# Tracing substitutions in a minibinder against a bacterial deaminase-reductase domain protein

The target is a bacterial bifunctional deaminase-reductase C-terminal domain-containing protein.

Target sequence: MKPHVICHMMSPLDGQLVVDQWSPSTGGSSDDLVAEYDRVHDELECDAWIAGRAVGEEFADGEPHPPSDPGEVQRPVHVARAGADDYAILIDEGGKLHWSGPETYGAPIIMVLGRDVGDAHLAELAADGISYIVADGETIDLAEVLDTLGKHFGIKRLLLEGGGRTNGTFFKAGLVDEVSVLIFPAIGGRSNSPTLFEAGDDGLADHVRLSMSANEMRRNGVVHLRYAVSYA

Starting minibinder: MLEEVREELEEAREEMEEGEPRRGFRRLERFLKRNLGIDVNNFDEDFDELIDDDEENRELYRIIKEEVKKYFRQLRIYIIRRAD

A model of the two together, with the target as the first chain:
Amino acid sequence: MKPHVICHMMSPLDGQLVVDQWSPSTGGSSDDLVAEYDRVHDELECDAWIAGRAVGEEFADGEPHPPSDPGEVQRPVHVARAGADDYAILIDEGGKLHWSGPETYGAPIIMVLGRDVGDAHLAELAADGISYIVADGETIDLAEVLDTLGKHFGIKRLLLEGGGRTNGTFFKAGLVDEVSVLIFPAIGGRSNSPTLFEAGDDGLADHVRLSMSANEMRRNGVVHLRYAVSYA
Amino acid sequence: MLEEVREELEEAREEMEEGEPRRGFRRLERFLKRNLGIDVNNFDEDFDELIDDDEENRELYRIIKEEVKKYFRQLRIYIIRRAD
């Protein structure tokens, strides 16, 4: 029932996120990086991708437009589009993102919202043709969100693509099943730069174990590593 | 039509390489709307209707849909990974 979660990331040798800060690489241009990451994305055969509000802010393209008469809204789940083969799932606890349509870059949207998001916002999303899941506790329980995604949307394989804090949150909750990382022949090397996995002061030392399931030399000196994840 | 879409996708990818990913997207958006009646904000449903309505060109439109979706995914990756 719960989707299989694959954390899929690209990285220089030293785990730094910001591609513009990487050393020059024999792994090719920036479009070569995107193309190789995308080829592996296809190989992973995921039904959806999930990201936090910061990513959602890069894509949200609307202004607030709640309907004048919202009528009856569904809680805790509204399914606007069932059976899609590609969903964009965005965590927005405060209900602050607004959209000009039901899809973002060709992917039907599912919004994951905090308990206190009002009916006007839910009605706005529903009128836009956007699905949503409303949390029932003070914080969003990602395990419950995943169960809902499997049950109501049929999502079986879910791609977790960062950033580092979102990745860290999923690991701390014990919700990542696999890691798929492309190591590029580059070094970030910056102090205080964002990294692939940011799990707070305690880190993951006593919590997460990785067991290698695959390794592959790919084009342009890129190494693709896959790990199964288990928890203590 | 396939060749025309592929030319537009190549132009959009070149814009991405030149650091203008949103400009490339907007060019492709206008092309799809004008030539296929596809609204990128309703992409899946509009394309599925196009595929269902045109038996003669159904497989061609499926190929086009997949190639455009691949570009959309690459654009998403580009934007996310280059943001501070």

Every structure and outcome here is a computed prediction, and none rests on a binding measurement.

## 1. p.Gln74Arg/p.Arg76Leu

Predicted affinity is far lower than for the starting design, our initial reference. Both substitutions fall in the binder's fourth helix. There, Gln74 lies against target Val34 and Asp38 and hydrogen bonds to the latter, while Arg76 rests on target Trp49 and Phe59 and forms a salt bridge with Glu161.

The mutant cannot be placed reliably on the target. Leucine cannot replace that salt bridge, a plausible cause, but the bulkier arginine at 74 may also contribute.

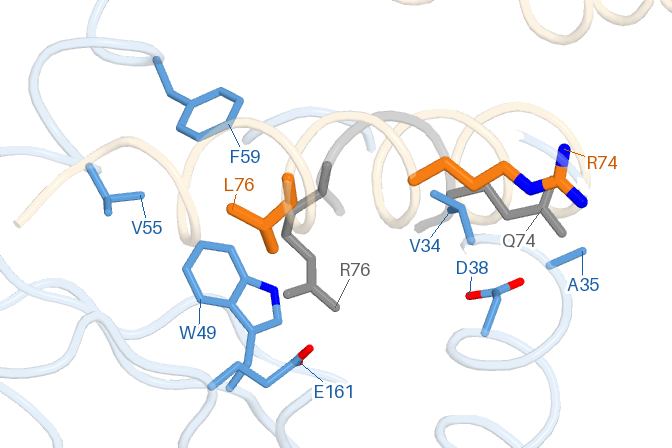
Binder p.Gln74Arg/p.Arg76Leu near target Val34, Asp38, Trp49, Phe59 and Glu161, with old side chains gray, new ones orange and target residues blue. Each close-up shows one of several predicted models, with close polar atoms joined by dashes; the description keeps to bonds found in a majority of the models.

## 2. p.Phe43Ile/p.Phe72Arg

This mutant scores far below the reference. Binder Phe43, in the third helix, normally touches target Gly106 and makes a backbone hydrogen bond to Glu103. Binder Phe72, in the fourth, covers Tyr105 and Gly106 of the same target loop.

With both rings gone, no dependable binding pose emerges. A charge at 72 may suit this nonpolar contact poorly, though its effect cannot be separated from the change at 43.

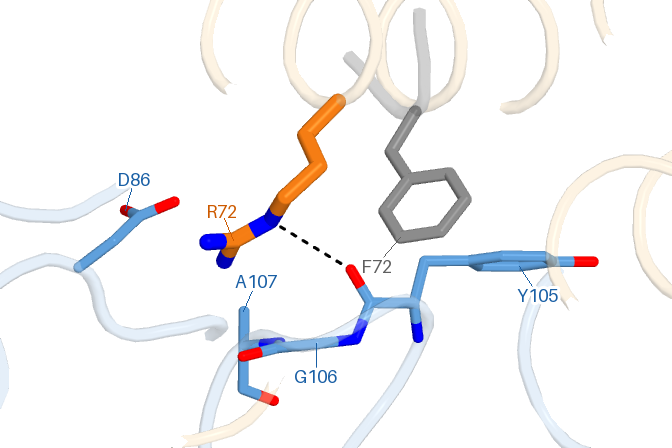
Binder p.Phe72Arg beside target Asp86, Tyr105 and Gly106.

## 3. p.Gln74Asp/p.Ile77Leu

The modelled interface deteriorates. Binder Asp74 puts a negative charge next to target Asp38, where glutamine offered a hydrogen bond. One helical turn along, Ile77 touched target Val34, Tyr37 and Asp38, but leucine keeps only Tyr37. Other contacts disappear too, including the salt bridge from binder Lys69 to target Asp86.

Charge repulsion and looser packing are both reasonable explanations, and either substitution could be responsible.

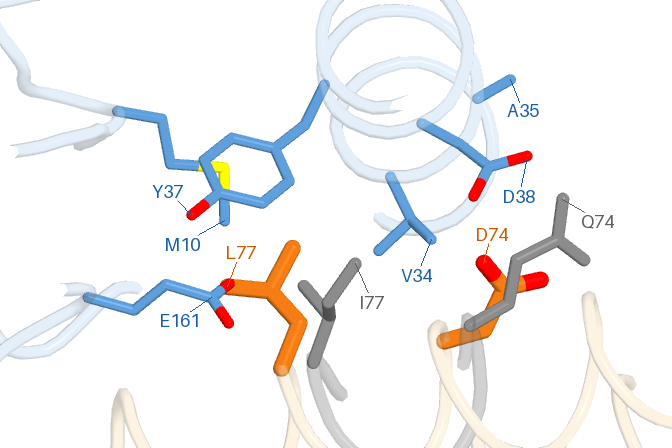
Binder p.Gln74Asp/p.Ile77Leu facing target Val34, Tyr37 and Asp38.

## 4. p.Phe72Leu

The mutant is expected to be a stronger binder and becomes the reference. Binder Leu72 keeps phenylalanine's contact with target Tyr105 but gives up Gly106. Around it, binder Arg76 now reaches Tyr105, binder Phe25 leaves it, and binder Asn42 meets target Pro102.

A smaller side chain that is still hydrophobic may let its neighbours settle more comfortably around this target loop.

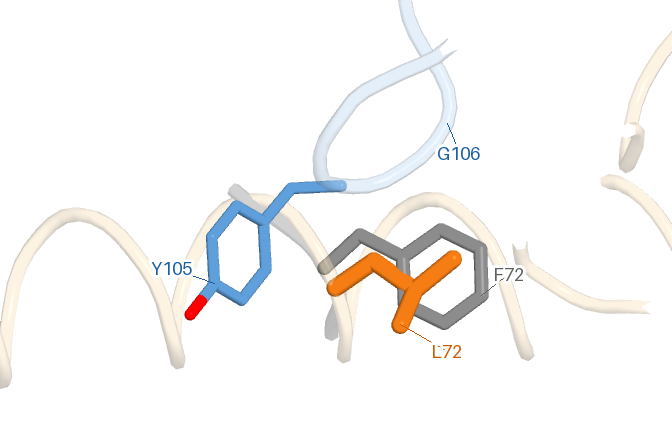
Binder p.Phe72Leu next to target Tyr105 and Gly106.

## 5. p.Leu72Lys/p.Arg82Leu

Predicted affinity drops sharply, and the binder has no well-defined placement. Lysine brings a charge to the spot where binder Leu72 meets target Tyr105. At the end of the fourth helix, binder Arg82 had leaned on target Val19 and Asp20, with a salt bridge to Asp20 that leucine cannot make.

Either change could be costly. The result echoes mutant 2, but here too the charge at 72 comes with another substitution.

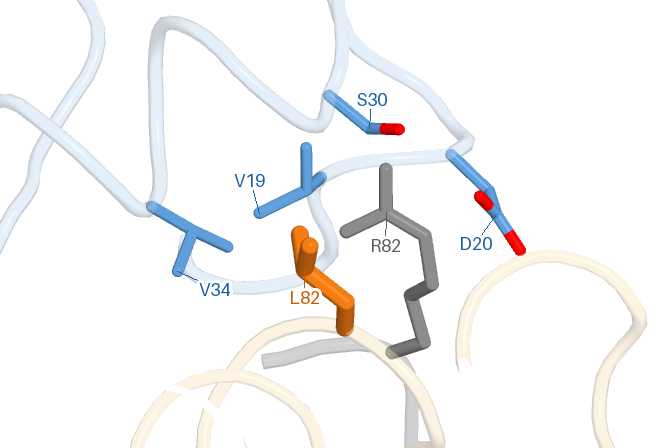
Binder p.Arg82Leu near target Val19, Asp20 and Ser30.

## 6. p.Arg73Ile

This substitution scores below the reference. From the fourth helix, binder Arg73 forms salt bridges with target Asp38 and Asp42 while lying against His41. Isoleucine retains the His41 contact but loses the bridges, and a new contact between binder Lys69 and target Gly106 does not make up for them.

This acidic face of the target helix appears to want a positive partner.

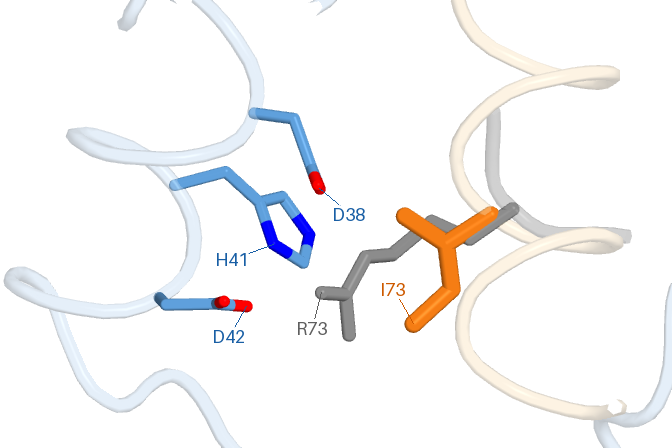
Binder p.Arg73Ile opposite target Asp38, His41 and Asp42.

## 7. p.Ala83Leu

The modelled interface improves, so Leu83 joins Leu72 in the reference. Position 83 sits just past the binder's fourth helix, where alanine touches only target Glu58. Leucine extends to Val55 as well, and binder Ile79 gains a contact with Glu58.

The likely benefit is that a larger hydrophobic side chain covers nonpolar surface that alanine cannot reach.

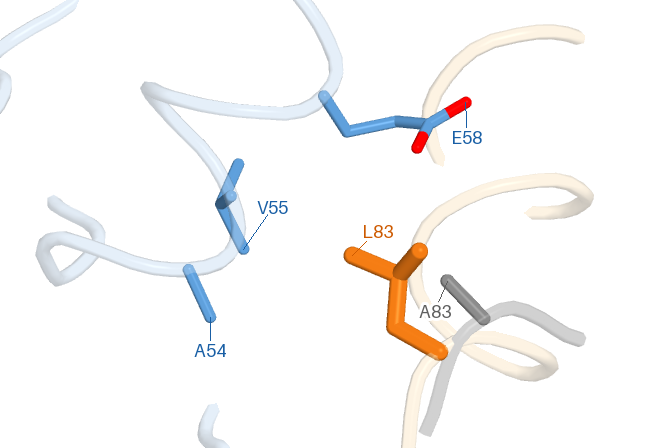
Binder p.Ala83Leu alongside target Ala54, Val55 and Glu58.

## 8. p.Asp84Asn

Predicted affinity is essentially unchanged, and the reference keeps Asp84. This terminal binder residue only grazes target Val18 and Pro194, with or without its side-chain charge. Elsewhere, target Asp86 gains a salt bridge with binder Lys69 but also comes close to the like charge of binder Asp44.

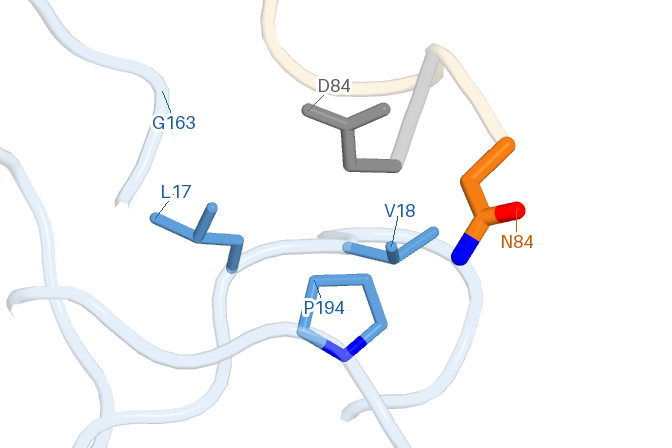
Binder p.Asp84Asn near target Val18 and Pro194.

## 9. p.Leu72Asn

This mutant is expected to be a much weaker binder. Binder Asn72 still touches target Tyr105, and adds contact with Phe59 and a hydrogen bond to the backbone of Thr104. However, the whole binder shifts. New contacts form, but binder Lys70 loses its salt bridge to target Asp42, Gln74 stops resting on target Asp38, and Lys69 loses its hydrogen bond to target Gly106.

Asparagine is close to leucine in size, so polarity is the probable problem. That reading also fits the mutants carrying arginine or lysine here.

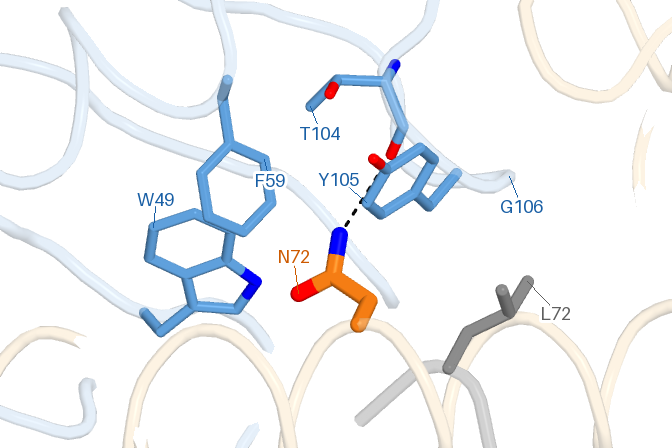
Binder p.Leu72Asn among target Phe59, Thr104 and Tyr105.

## 10. p.Phe25Tyr

The mutant scores level with the reference and is not retained. Binder Phe25, in the second helix, no longer has a stable target contact, and tyrosine finds none either. The added hydroxyl seems to have nothing to offer the interface.

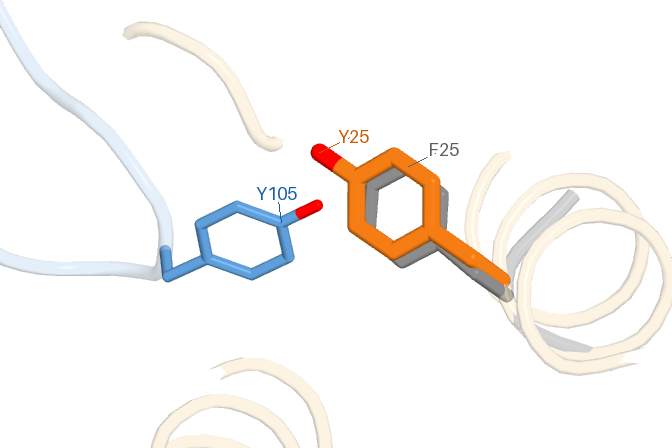
Binder p.Phe25Tyr with target Tyr105.

## 11. p.Arg13Tyr/p.Asp44Ser

Predicted affinity is higher, and both substitutions enter the reference. In the binder's first helix, residue 13 only brushes target Asp31, whether arginine or tyrosine. In the third helix, Asp44 made a backbone hydrogen bond to target Glu103 but held a like charge close to it.

Serine keeps that bond, removes the charge and adds hydrogen bonds to target Arg81 and Glu103. Binder Lys69 gains a salt bridge with target Asp86, while binder Asn41 loses its hydrogen bond to target Ser100. Relief of repulsion is an attractive explanation, but neither substitution is tested alone.

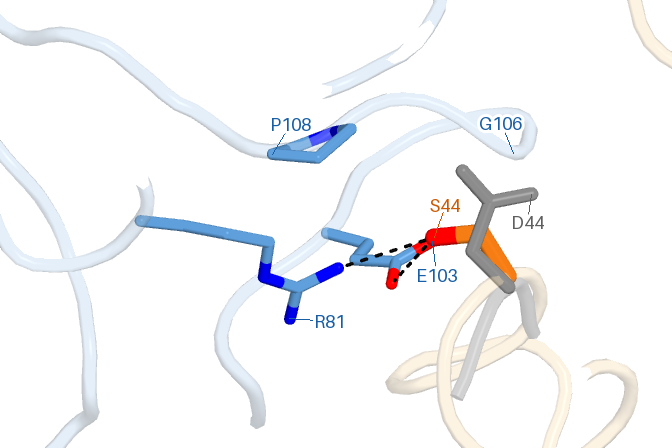
Binder p.Asp44Ser beside target Arg81, Glu103 and Gly106.

## 12. p.Asp84Asn

On the updated reference, this substitution again leaves the modelled interface about as good as before. Aspartate and asparagine both skim target Val18, Gln21 and Pro194, probably too lightly for the charge to matter. Asp84 stays.

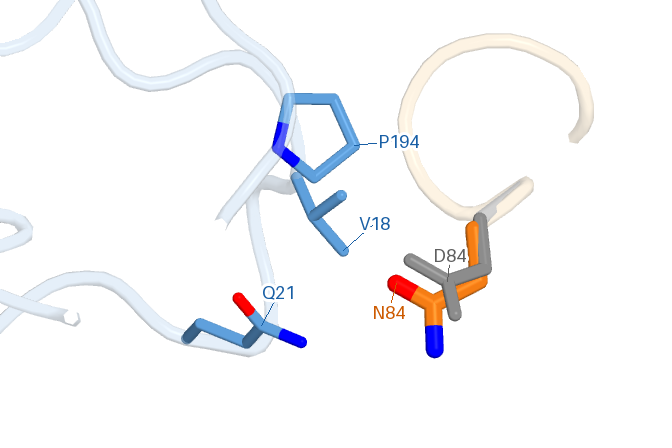
Binder p.Asp84Asn near target Val18, Gln21 and Pro194.

## 13. p.Arg62Lys

Predicted affinity holds steady, and the reference is unchanged. Position 62 belongs to the binder's fourth helix, but neither side chain makes lasting contact with the target. The swap also preserves the positive charge.

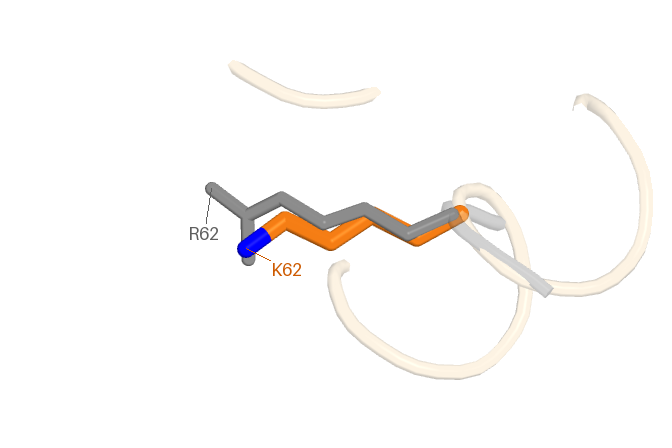
Binder p.Arg62Lys, with no target residue close enough to show.

## 14. p.Glu17Ala

The mutant is expected to bind about as well as the reference and is not kept. Binder Glu17, in the first helix, lies against target Asp31 despite their like charges. Alanine keeps the contact without the charge, so any repulsion here appears to cost little.

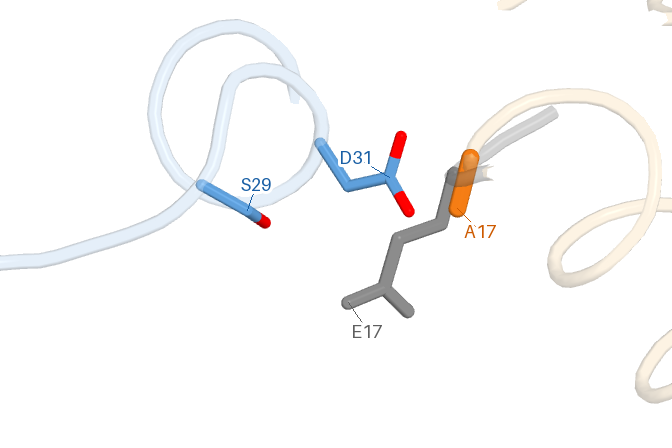
Binder p.Glu17Ala next to target Ser29 and Asp31.

## 15. p.Lys70Arg

This mutant scores on a par with the reference, which keeps lysine. Binder Lys70, in the fourth helix, forms a salt bridge with target Asp42, and arginine reaches Asp38 as well. The extra bridge may add little because binder Arg73 already pairs with both aspartates.

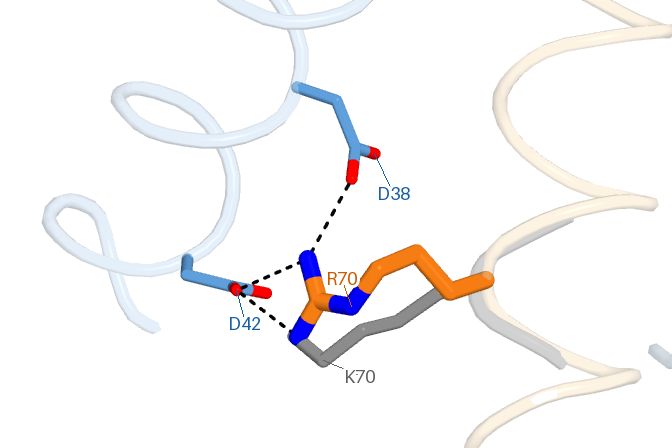
Binder p.Lys70Arg facing target Asp38 and Asp42.

## 16. p.Arg81Gln

Predicted affinity barely moves, and arginine stays. Late in the fourth helix, binder Arg81 lies against target Met9, Met10 and Val19, and hydrogen bonds to Tyr37 and the backbone of Glu161. Glutamine drops those bonds and the Met9 contact, while binder Ile77 regains contact with target Asp38.

The packing on Met10 and Val19 survives, as does a backbone-to-backbone hydrogen bond with Val19. These may be what matters most at this position.

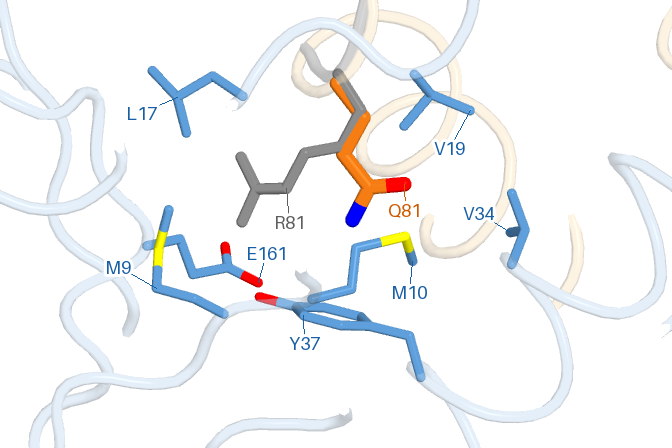
Binder p.Arg81Gln among target Met9, Met10, Val19, Tyr37 and Glu161.

## 17. p.Glu17Ala/p.Asp84Asn

The modelled interface neither improves nor deteriorates appreciably, and the pair is not adopted. Binder Ala17 still touches target Asp31, and Asn84 remains at the fringe of target Val18, Gln21 and Pro194. Removing both negative charges does no more than removing either.

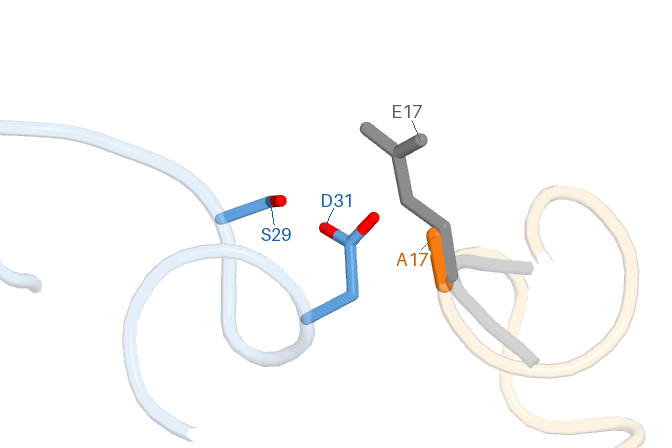
Binder p.Glu17Ala near target Ser29 and Asp31.

## 18. p.Lys70Arg/p.Asp84Asn

The combination scores about the same as the reference, which stands. Binder Arg70 again bridges target Asp38 and Asp42, while Asn84 brushes Val18 and Gln21 but no longer Pro194. Together the substitutions are as neutral as they are apart.

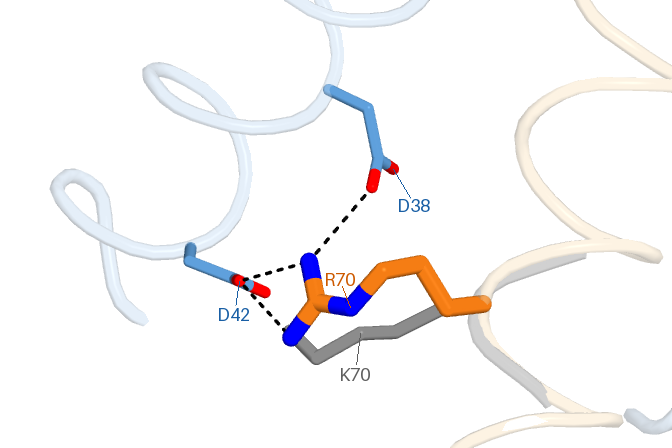
Binder p.Lys70Arg opposite target Asp38 and Asp42.

## The resulting design

The best design is mutant 11, which carries p.Arg13Tyr/p.Asp44Ser/p.Phe72Leu/p.Ala83Leu relative to the start. It scores far above the starting design, and its interface is predicted with confidence.

Final minibinder: MLEEVREELEEAYEEMEEGEPRRGFRRLERFLKRNLGIDVNNFSEDFDELIDDDEENRELYRIIKEEVKKYLRQLRIYIIRRLD

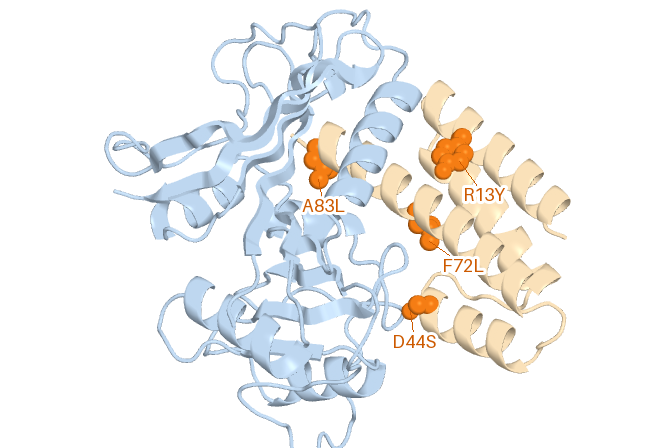
The final complex, with the target pale blue, the binder pale orange and side chains that differ from the start as orange spheres.

## What this target wants

The predictions favor a binder whose fourth helix carries most of the interface, combining hydrophobic packing with positive charge. The clearest gains come from leucine at binder 72, against target Tyr105, and leucine at 83, against target Val55 and Glu58. Binder 73 does better with arginine than isoleucine opposite target Asp38 and Asp42, while lysine and arginine serve equally at 70.

Binder Gln74, Arg76, Ile77 and Arg82 are worth preserving, as is Phe43, although each is changed only in paired substitutions. Arg76 and Arg82 supply salt bridges to target Glu161 and Asp20. Around binder 41 to 45, the models favor hydrogen bonding to target Glu103, with a small, uncharged serine at 44 as a likely help.

The changes to avoid are polar or charged side chains at binder 72, loss of the salt bridges at 73 and, more tentatively, an acid at 74 facing target Asp38. The substitutions tried at binder 17, 25, 62, 81 and 84 make little predicted difference.